# Minibinder designs against a Bacillota protein arginine phosphatase

The target is a low molecular weight protein arginine phosphatase from Bacillota.

Target sequence: MKKQLLFVCTGNTCRSPLAKVFTQTRLAQSGIEDWGVDSAGLAVMAPSPASSHAVTVAWEYGSDLSLHRSRQLTADMLDCADLVLVMTTHQKSLLMQKLPRMLEKIYTLGEFAGRPGDISDPFGGSLERYRQTAGELLELTRLVVEKIEKEAD

Starting binder sequence: QQLTEEEFDLMFEVNWELYERYLEARANGNDDVSPKVFLEVMEKYMSDEEIENMLDYFEEEYPDFVKAIRKAFQ

Structure prediction before any mutation:
């Protein structure tokens, strides 16, 4: 059975879709086939594409977010996931209030990667702000995959 | 204008309840969440001012959806 990694941010239009595609790419490059990766948002009004700046930045890294559609995080998604990575400590607190039984599988991305700190929402910012966020996500998702590799060995 | 952290928390509460209603509707068919149902749940958790701030925040990305909610909100 394939293990499931779920990235969560607020809108599912930038941070979590970028983390998803960066992680998918690195898992493939590392020959890791026993993990699936997906993403969702805490506050999604309706399915929407990734923000235009997020699509641009993904293309700069060789990834394609043009078909991404945001989706609302549900309890079923959390139950199916083996590991849940949120972007901020506040987001972790919100989920723990709703589903305290999930404590052992929910982390912030920074704490799981060993680089404590929240990943700020670039929404409303310039393309350069999105590039900065993408650089943070690329480094942290690299560390996530390294940690997954160590546990597989 | 960006939403405050508290405004995002309220949207999370709304969406969590909408998901619960979706599961109930799915058991009865393939029903989706309409703008009127969305507004009903928003009014449960939010003041009129908070609803307007939320709609202003999403208007650029979802103009037809926001228009439908505002029609129901009158």
């Amino acid at each position: 059975m394939k293990k499931q990694l779920l990235f969560v941010c607020t809108g599912n239009t930038c941070r979590s879709p970028l983390a998803k595609v960066f992680t998918q790419t690195r898992l493939a490059q590392s020959g890791i086939e026993d993990w699936g990766v997906d993403s969702a948002g805490l506050a999604v009004m309706a399915p929407s594409p990734a923000s235009s700046h997020a699509v641009t930045v993904a293309w700069e890294y060789g990834s394609d977010l043009s078909l991404h559609r945001s989706r609302q995080l549900t309890a079923d998604m959390l139950d199916c996931a083996d590991l849940v990575l949120v972007m901020t400590t506040h987001q972790k607190s919100l989920l723990m209030q709703k589903l305290p039984r999930m404590l052992e599988k929910i982390y912030t991305l920074g704490e799981f990667a060993g680089r404590p700190g929240d990943i700020s929402d670039p929404f409303g910012g310039s393309l350069e702000r999105y590039r900065q966020t993408a650089g943070e996500l690329l480094e942290l998702t690299r560390l996530v995959v390294e940690k997954i590799e160590k546990e597989a060995d | 204008q960006q939403l405050t952290e508290e405004e995002f928390d309220l949207m999370f509460e709304v969406n969590w309840e909408l998901y619960e209603r979706y599961l109930e509707a799915r058991a009865n068919g393939n029903d989706d969440v309409s703008p009127k149902v969305f507004l009903e749940v928003m009014e449960k958790y939010m003041s009129d001012e908070e609803i307007e701030n939320m709609l202003d925040y999403f208007e650029e990305e979802y103009p037809d959806f926001v228009k439908a909610i505002r029609k129901a909100f009158q």

All structures and binding outcomes here were computed, and none rests on an experimental measurement.

## Helix 1 and the binder scaffold

The first design, E13→G in helix 1 of the binder, was predicted to bind worse than the starting sequence, which remained the parent sequence. Neither could be placed reliably on the target, so contacts offered no explanation. Glycine tends to weaken helices, which may have contributed.

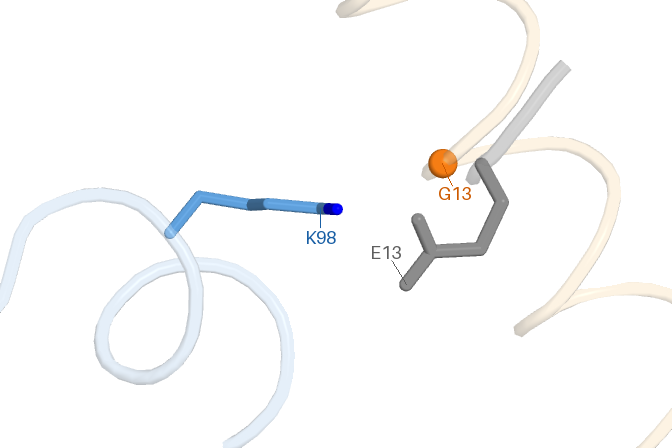
E13→G near target K98, with the old side chain in gray, the new one in orange and target residues in blue, as in the other close-ups. The close-ups each come from a single predicted structure, whose polar contacts are dashed; the text counts only contacts that most of the models share.

The next design combined Y19→N in helix 1, F38→M in helix 2 and F65→M in helix 4. It was favored by the calculation and became the parent sequence. The binder now had a defined position, with N19 resting against target T74, while neither methionine made a lasting contact with the target. Replacing these aromatic rings may have helped the binder settle, but no single substitution could be credited.

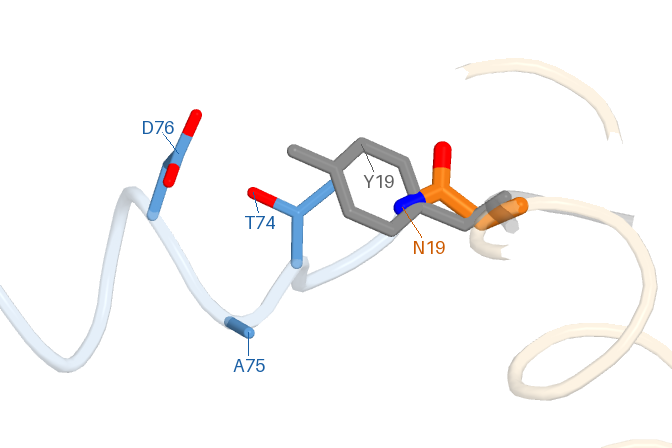
Y19→N with target T74, A75 and D76.

F8→L with E20→A, both in helix 1, left predicted binding about the same and was not kept. F8 had lain against target T10, whereas the smaller leucine only grazed target T10, A43, H90 and L94. Position 20 stayed clear of the target, and binder Q2 gained a hydrogen bond to the backbone of target D121. These gains and losses may have canceled out.

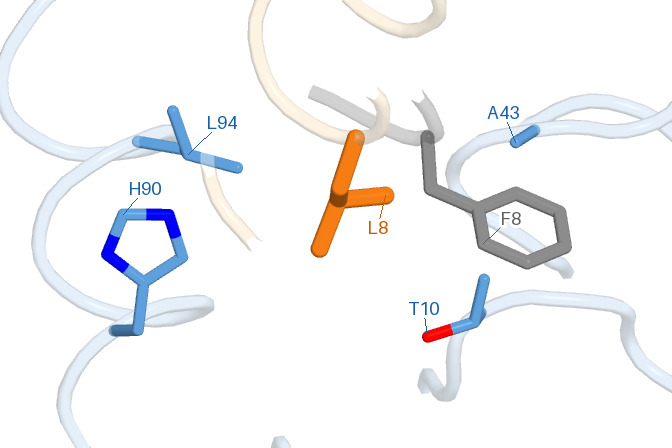
F8→L with target T10, A43, H90 and L94.

N15→T, in the middle of helix 1, was predicted to stabilize the complex greatly and was carried forward. The asparagine had hydrogen-bonded to target Q72 and the backbone of target V44. Threonine retained the bond to Q72, bonded to the backbone of L42 instead, and packed against the target's A43, V44 and M45. Nearby, binder W16 gained contact with target L73, binder L18 met target M45, and binder N19 moved from target T74 to Q72. Threonine carries both a hydroxyl and a methyl group, which probably suited a loop offering backbone partners beside nonpolar side chains.

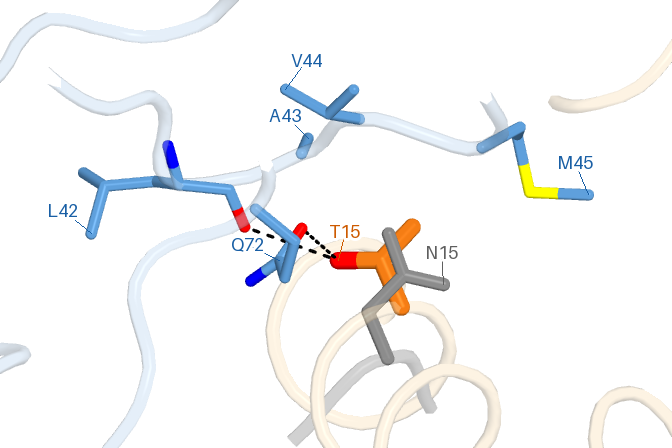
N15→T with target L42, A43, V44, M45 and Q72.

## The target's L42–S48 loop and H90–K98 helix

The design with F58→M in helix 3 was strongly disfavored by the calculation and was dropped. The phenylalanine had covered target A43 and M45, but methionine reached only M45. Binder T15 also lost its packing against target V44, as did binder E61 against target S48. New hydrogen bonds from binder Q2 to the target F123 backbone and from binder E5 to target H90 did not compensate. A broad, rigid ring seemed to support this loop better than a flexible chain.

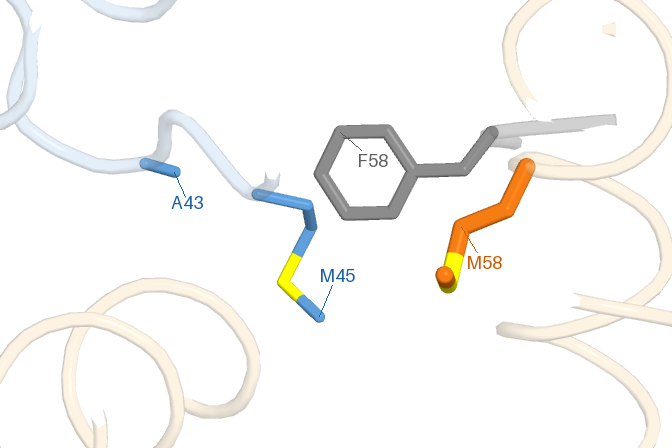
F58→M with target A43 and M45.

E5→T, F8→Q and F12→W, all in helix 1, were together predicted to bind far worse than the parent sequence. T5 still lay against target H90, but Q8 retained only a faint contact with target T10. W12 filled the site that F12 had occupied among target L42, L94, L95 and K98, and extended to L73. Meanwhile, binder T15 lost target V44 and binder W16 lost target L73. The larger ring may have crowded its neighbors, although the polar glutamine or the change at position 5 could also have been responsible.

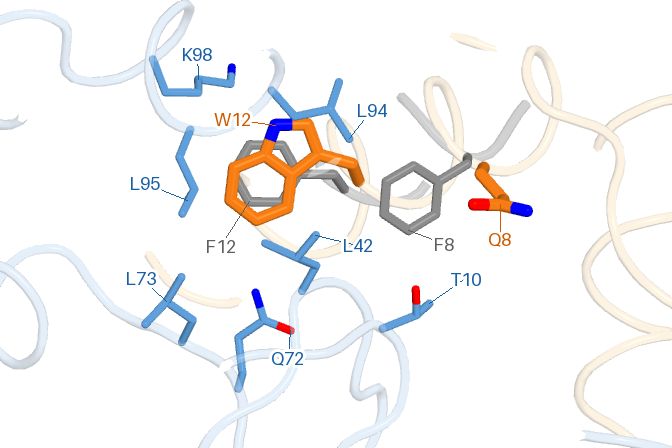
F12→W and F8→Q with target T10, L42, L73, L94, L95 and K98.

Pairing F12→D with Y62→V, in the loop after helix 3, was predicted to destabilize the complex severely, and the design was discarded. Aspartate hydrogen-bonded to target T10 and Q91 and still touched L42, but abandoned L94, L95 and K98. Y62 had packed against target M45 and A46 and hydrogen-bonded to their backbone and to S48, whereas valine kept only the packing against M45. The binder shifted, with F8 moving toward target D121 and F123, and E5 and D9 leaving target H90. A charge in a leucine-rich site and the loss of tyrosine's reach were both plausible causes.

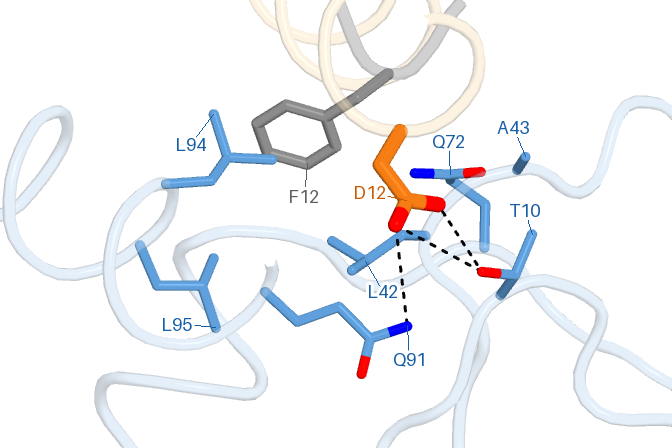
F12→D with target T10, L42, Q91, L94 and L95.

The design carrying Q1→G at the N-terminus and L18→F in helix 1 was disfavored by the calculation and set aside. Position 1 had no stable contact in either form. L18 had packed against target M45, which the phenylalanine merely brushed. Binder M38 came to touch M45, but binder T15 lost target V44 and M45, and binder E61 lost its hydrogen bond to target S48. The ring may have fitted poorly around M45, though its effect was not separated from that of the glycine.

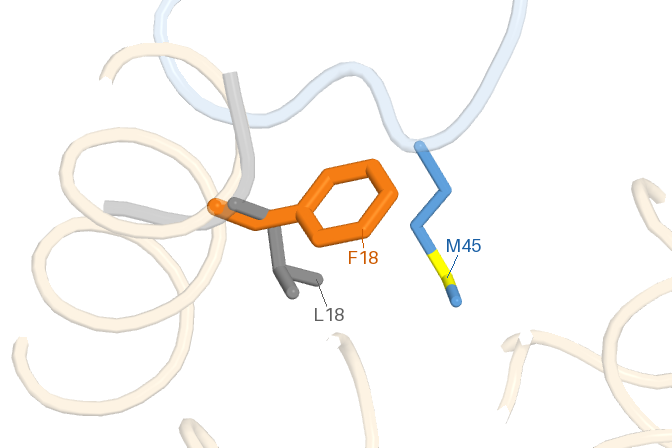
L18→F with target M45.

On its own, Y62→Q was predicted to bind much worse, so the tyrosine stayed. Glutamine preserved the packing and backbone hydrogen bond at target A46 but gave up target M45 and S48. Binder M54 moved against M45, while binder E61 lost target S48 and binder T15 lost target V44. Together with the valine variant, this suggested that the site needed both a broad nonpolar face and a far-reaching polar group, a combination that tyrosine provides.

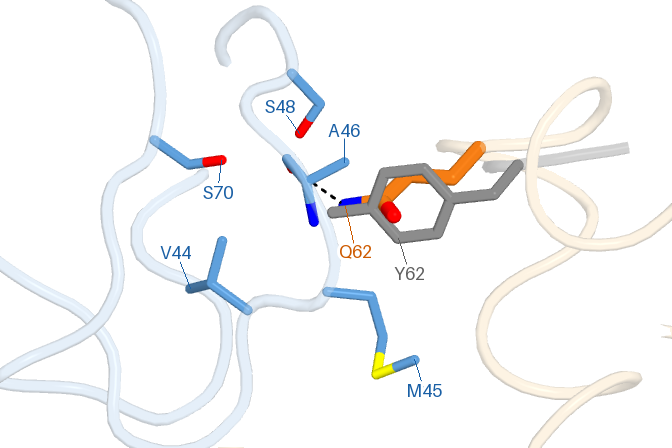
Y62→Q with target M45, A46 and S48.

Q2→D near the N-terminus with F12→Y was heavily disfavored by the calculation and was not retained. Neither residue at position 2 held a contact with the target. Tyrosine at position 12 still met target L42 and K98 but lost the packing that phenylalanine had against L94 and L95. Its hydroxyl may have been hard to accommodate among the leucines, although a cost from the added negative charge at position 2 could not be excluded.

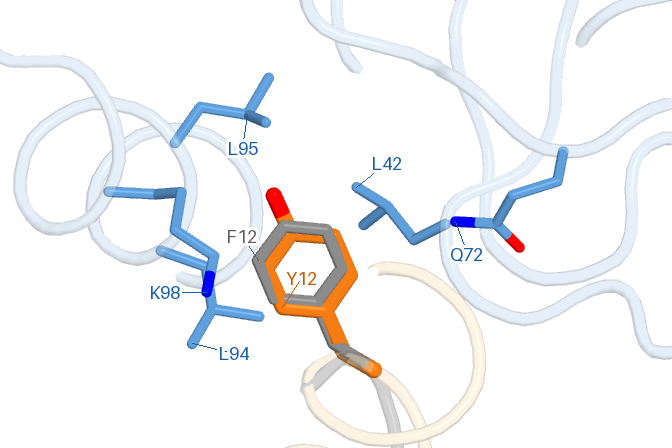
F12→Y with target L42, L94, L95 and K98.

## The interface edges and the surroundings of target M45

Q1→Y with E61→I in helix 3 was predicted to destabilize the complex, and the parent sequence was unchanged. The glutamate had packed against and hydrogen-bonded to target S48. Isoleucine, whose side chain cannot form such a bond, lay against target F123 instead, and the new Y1 also grazed F123. Binder Y62 lost its own bond to S48. The nonpolar contact apparently did not repay the loss of the polar ones.

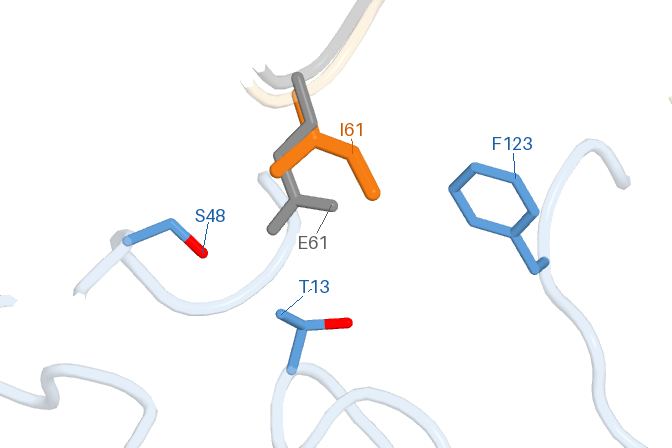
E61→I with target S48 and F123.

The design combining F8→L with V33→P, in a binder loop, was predicted to bind better and became the parent sequence. Where F8 had rested on target T10, L8 packed against target L42 and L94, joining the nonpolar patch used by binder F12. Binder Q2 gained hydrogen bonds to the backbone of target D121 and F123. Position 33 made no lasting contact, though proline may have stiffened its loop. F8→L had brought no gain alongside E20→A, before T15 was present, so the benefit may have depended on T15, on the proline or on both.

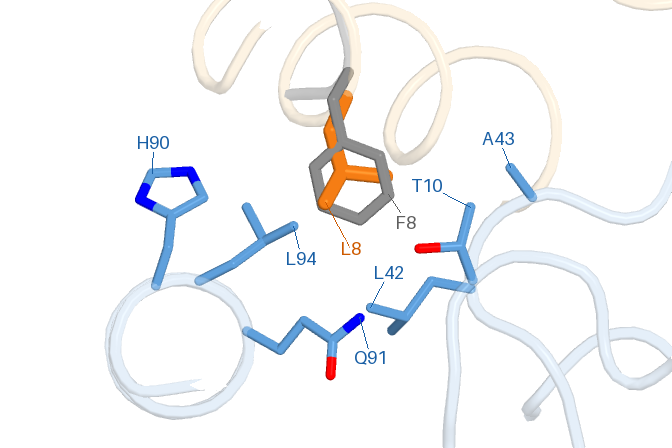
F8→L with target T10, L42 and L94.

T15→I and L18→F, together with I69→T in helix 4, were predicted to bind far worse and were discarded. Isoleucine still packed against target A43, V44 and M45 and touched Q72, but without a hydroxyl it lost the hydrogen bonds to Q72 and the L42 backbone. F18 lost the leucine's contact with target M45, and T69 lost the isoleucine's faint one, while binder M38 again moved in. Binder M11 and N19 also parted from target A43 and Q72, respectively. Leaving polar groups without partners was a likely cost, but the substitutions could not be judged separately.

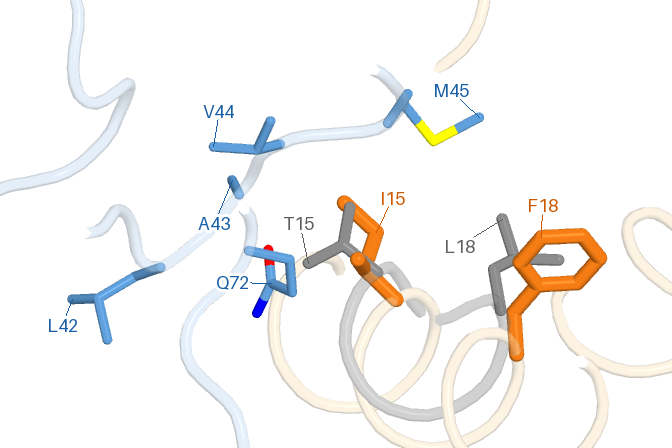
T15→I and L18→F with target L42, A43, V44, M45 and Q72.

E13→N made little difference to predicted binding, and the glutamate was kept. E13 had formed a salt bridge with target K98, which the shorter, neutral asparagine only just reached. The bridge therefore seemed to add little, as is common for charge pairs that must compete with water.

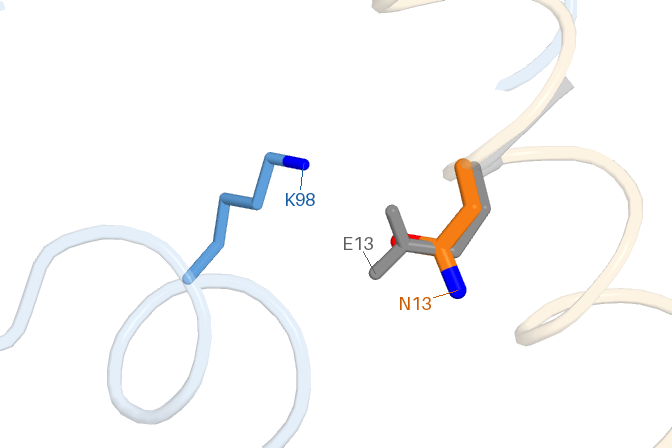
E13→N with target K98.

F58→M paired with E61→Q was disfavored by the calculation and was not carried forward. Methionine again held target M45 but lost A43. Glutamine kept the hydrogen bond to target S48, though not the glutamate's packing, and binder Q2 lost its bond to the target F123 backbone. The earlier result for F58→M alone pointed to the missing ring as the likelier cause.

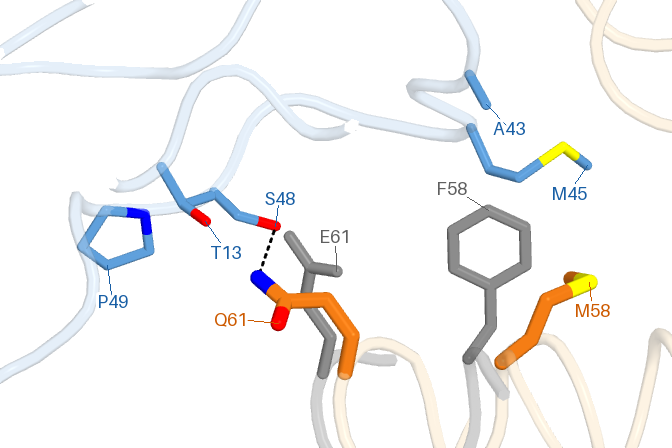
E61→Q and F58→M with target A43, M45 and S48.

The design with Q1→M and the loop substitution N30→A was predicted to bind about as well as the parent sequence, which stayed in place. Methionine skimmed target F123 just as glutamine had, and position 30 remained away from the target. With so little contact, neither position appeared to matter much.

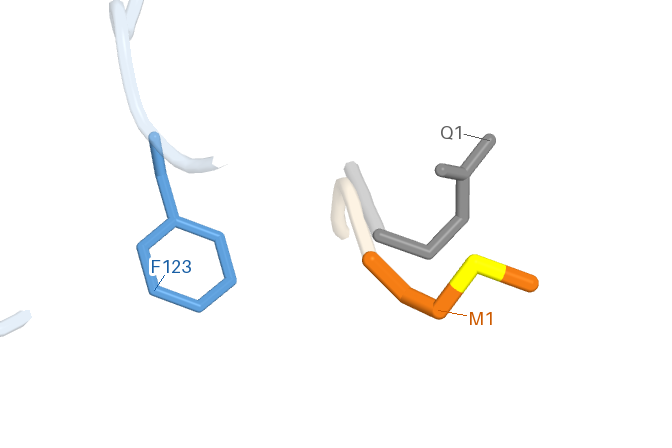
Q1→M with target F123.

Q1→M, the loop substitution D32→R and F58→M were together predicted to destabilize the complex greatly, and the design was dropped. M1 still only skimmed target F123, and R32 lightly touched target A46, where D32 had made no contact. M58 kept target M45 and once more lost A43. Binder D9 lost target L94, binder T15 lost target V44 while packing against Q72, and binder N19 slid from target Q72 to T74. The pattern resembled that of F58→M alone, although the arginine may have contributed.

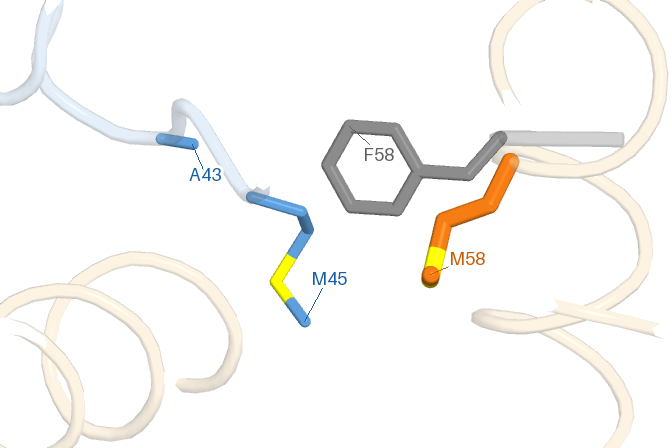
F58→M with target A43 and M45.

## What the target wants from a binder

The best design overall carried F8→L, N15→T, Y19→N, V33→P, F38→M and F65→M. It was predicted to bind far better than the starting sequence, and its interface was modeled with confidence.

Final binder sequence: QQLTEEELDLMFEVTWELNERYLEARANGNDDPSPKVMLEVMEKYMSDEEIENMLDYFEEEYPDMVKAIRKAFQ

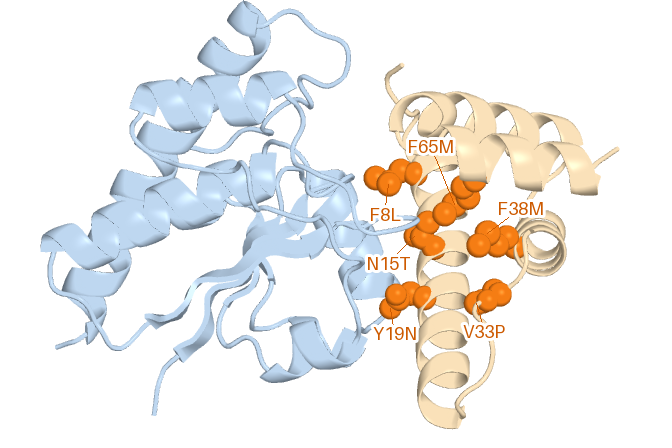
The final complex, with the target in pale blue, the binder in pale orange and the side chains that differ from the start as orange spheres.

The predictions favored a binder whose helix 1 laid nonpolar side chains against the target's leucine-rich surface. Binder L8 met target L42 and L94, F12 sat among target L42, L94, L95 and K98, and W16 covered target L73, T74, A75, K98 and L99. Phenylalanine was the preferred residue at position 12. Designs with tryptophan, tyrosine or aspartate there all fared far worse in the calculation, though each carried other substitutions.

Along the target's L42–S48 loop, the calculation favored packing combined with hydrogen bonds. The clearest cases, each tested by a lone substitution, were a small hydroxyl-bearing threonine at binder position 15, an aromatic ring at 58 and tyrosine at 62. Binder L18 and M65 completed the nonpolar surroundings of target M45. At the edges, polar side chains found partners: binder Q2 with the backbone of target D121 and F123, D9 with target H90, and E61 with target S48.

The predictions argued against methionine at binder position 58 and glutamine at 62 and, less directly, against a bulky ring at 18 or a purely nonpolar side chain at 15 or 61. They were largely indifferent to the substitutions tried together at positions 1 and 30, and to the salt bridge between binder E13 and target K98.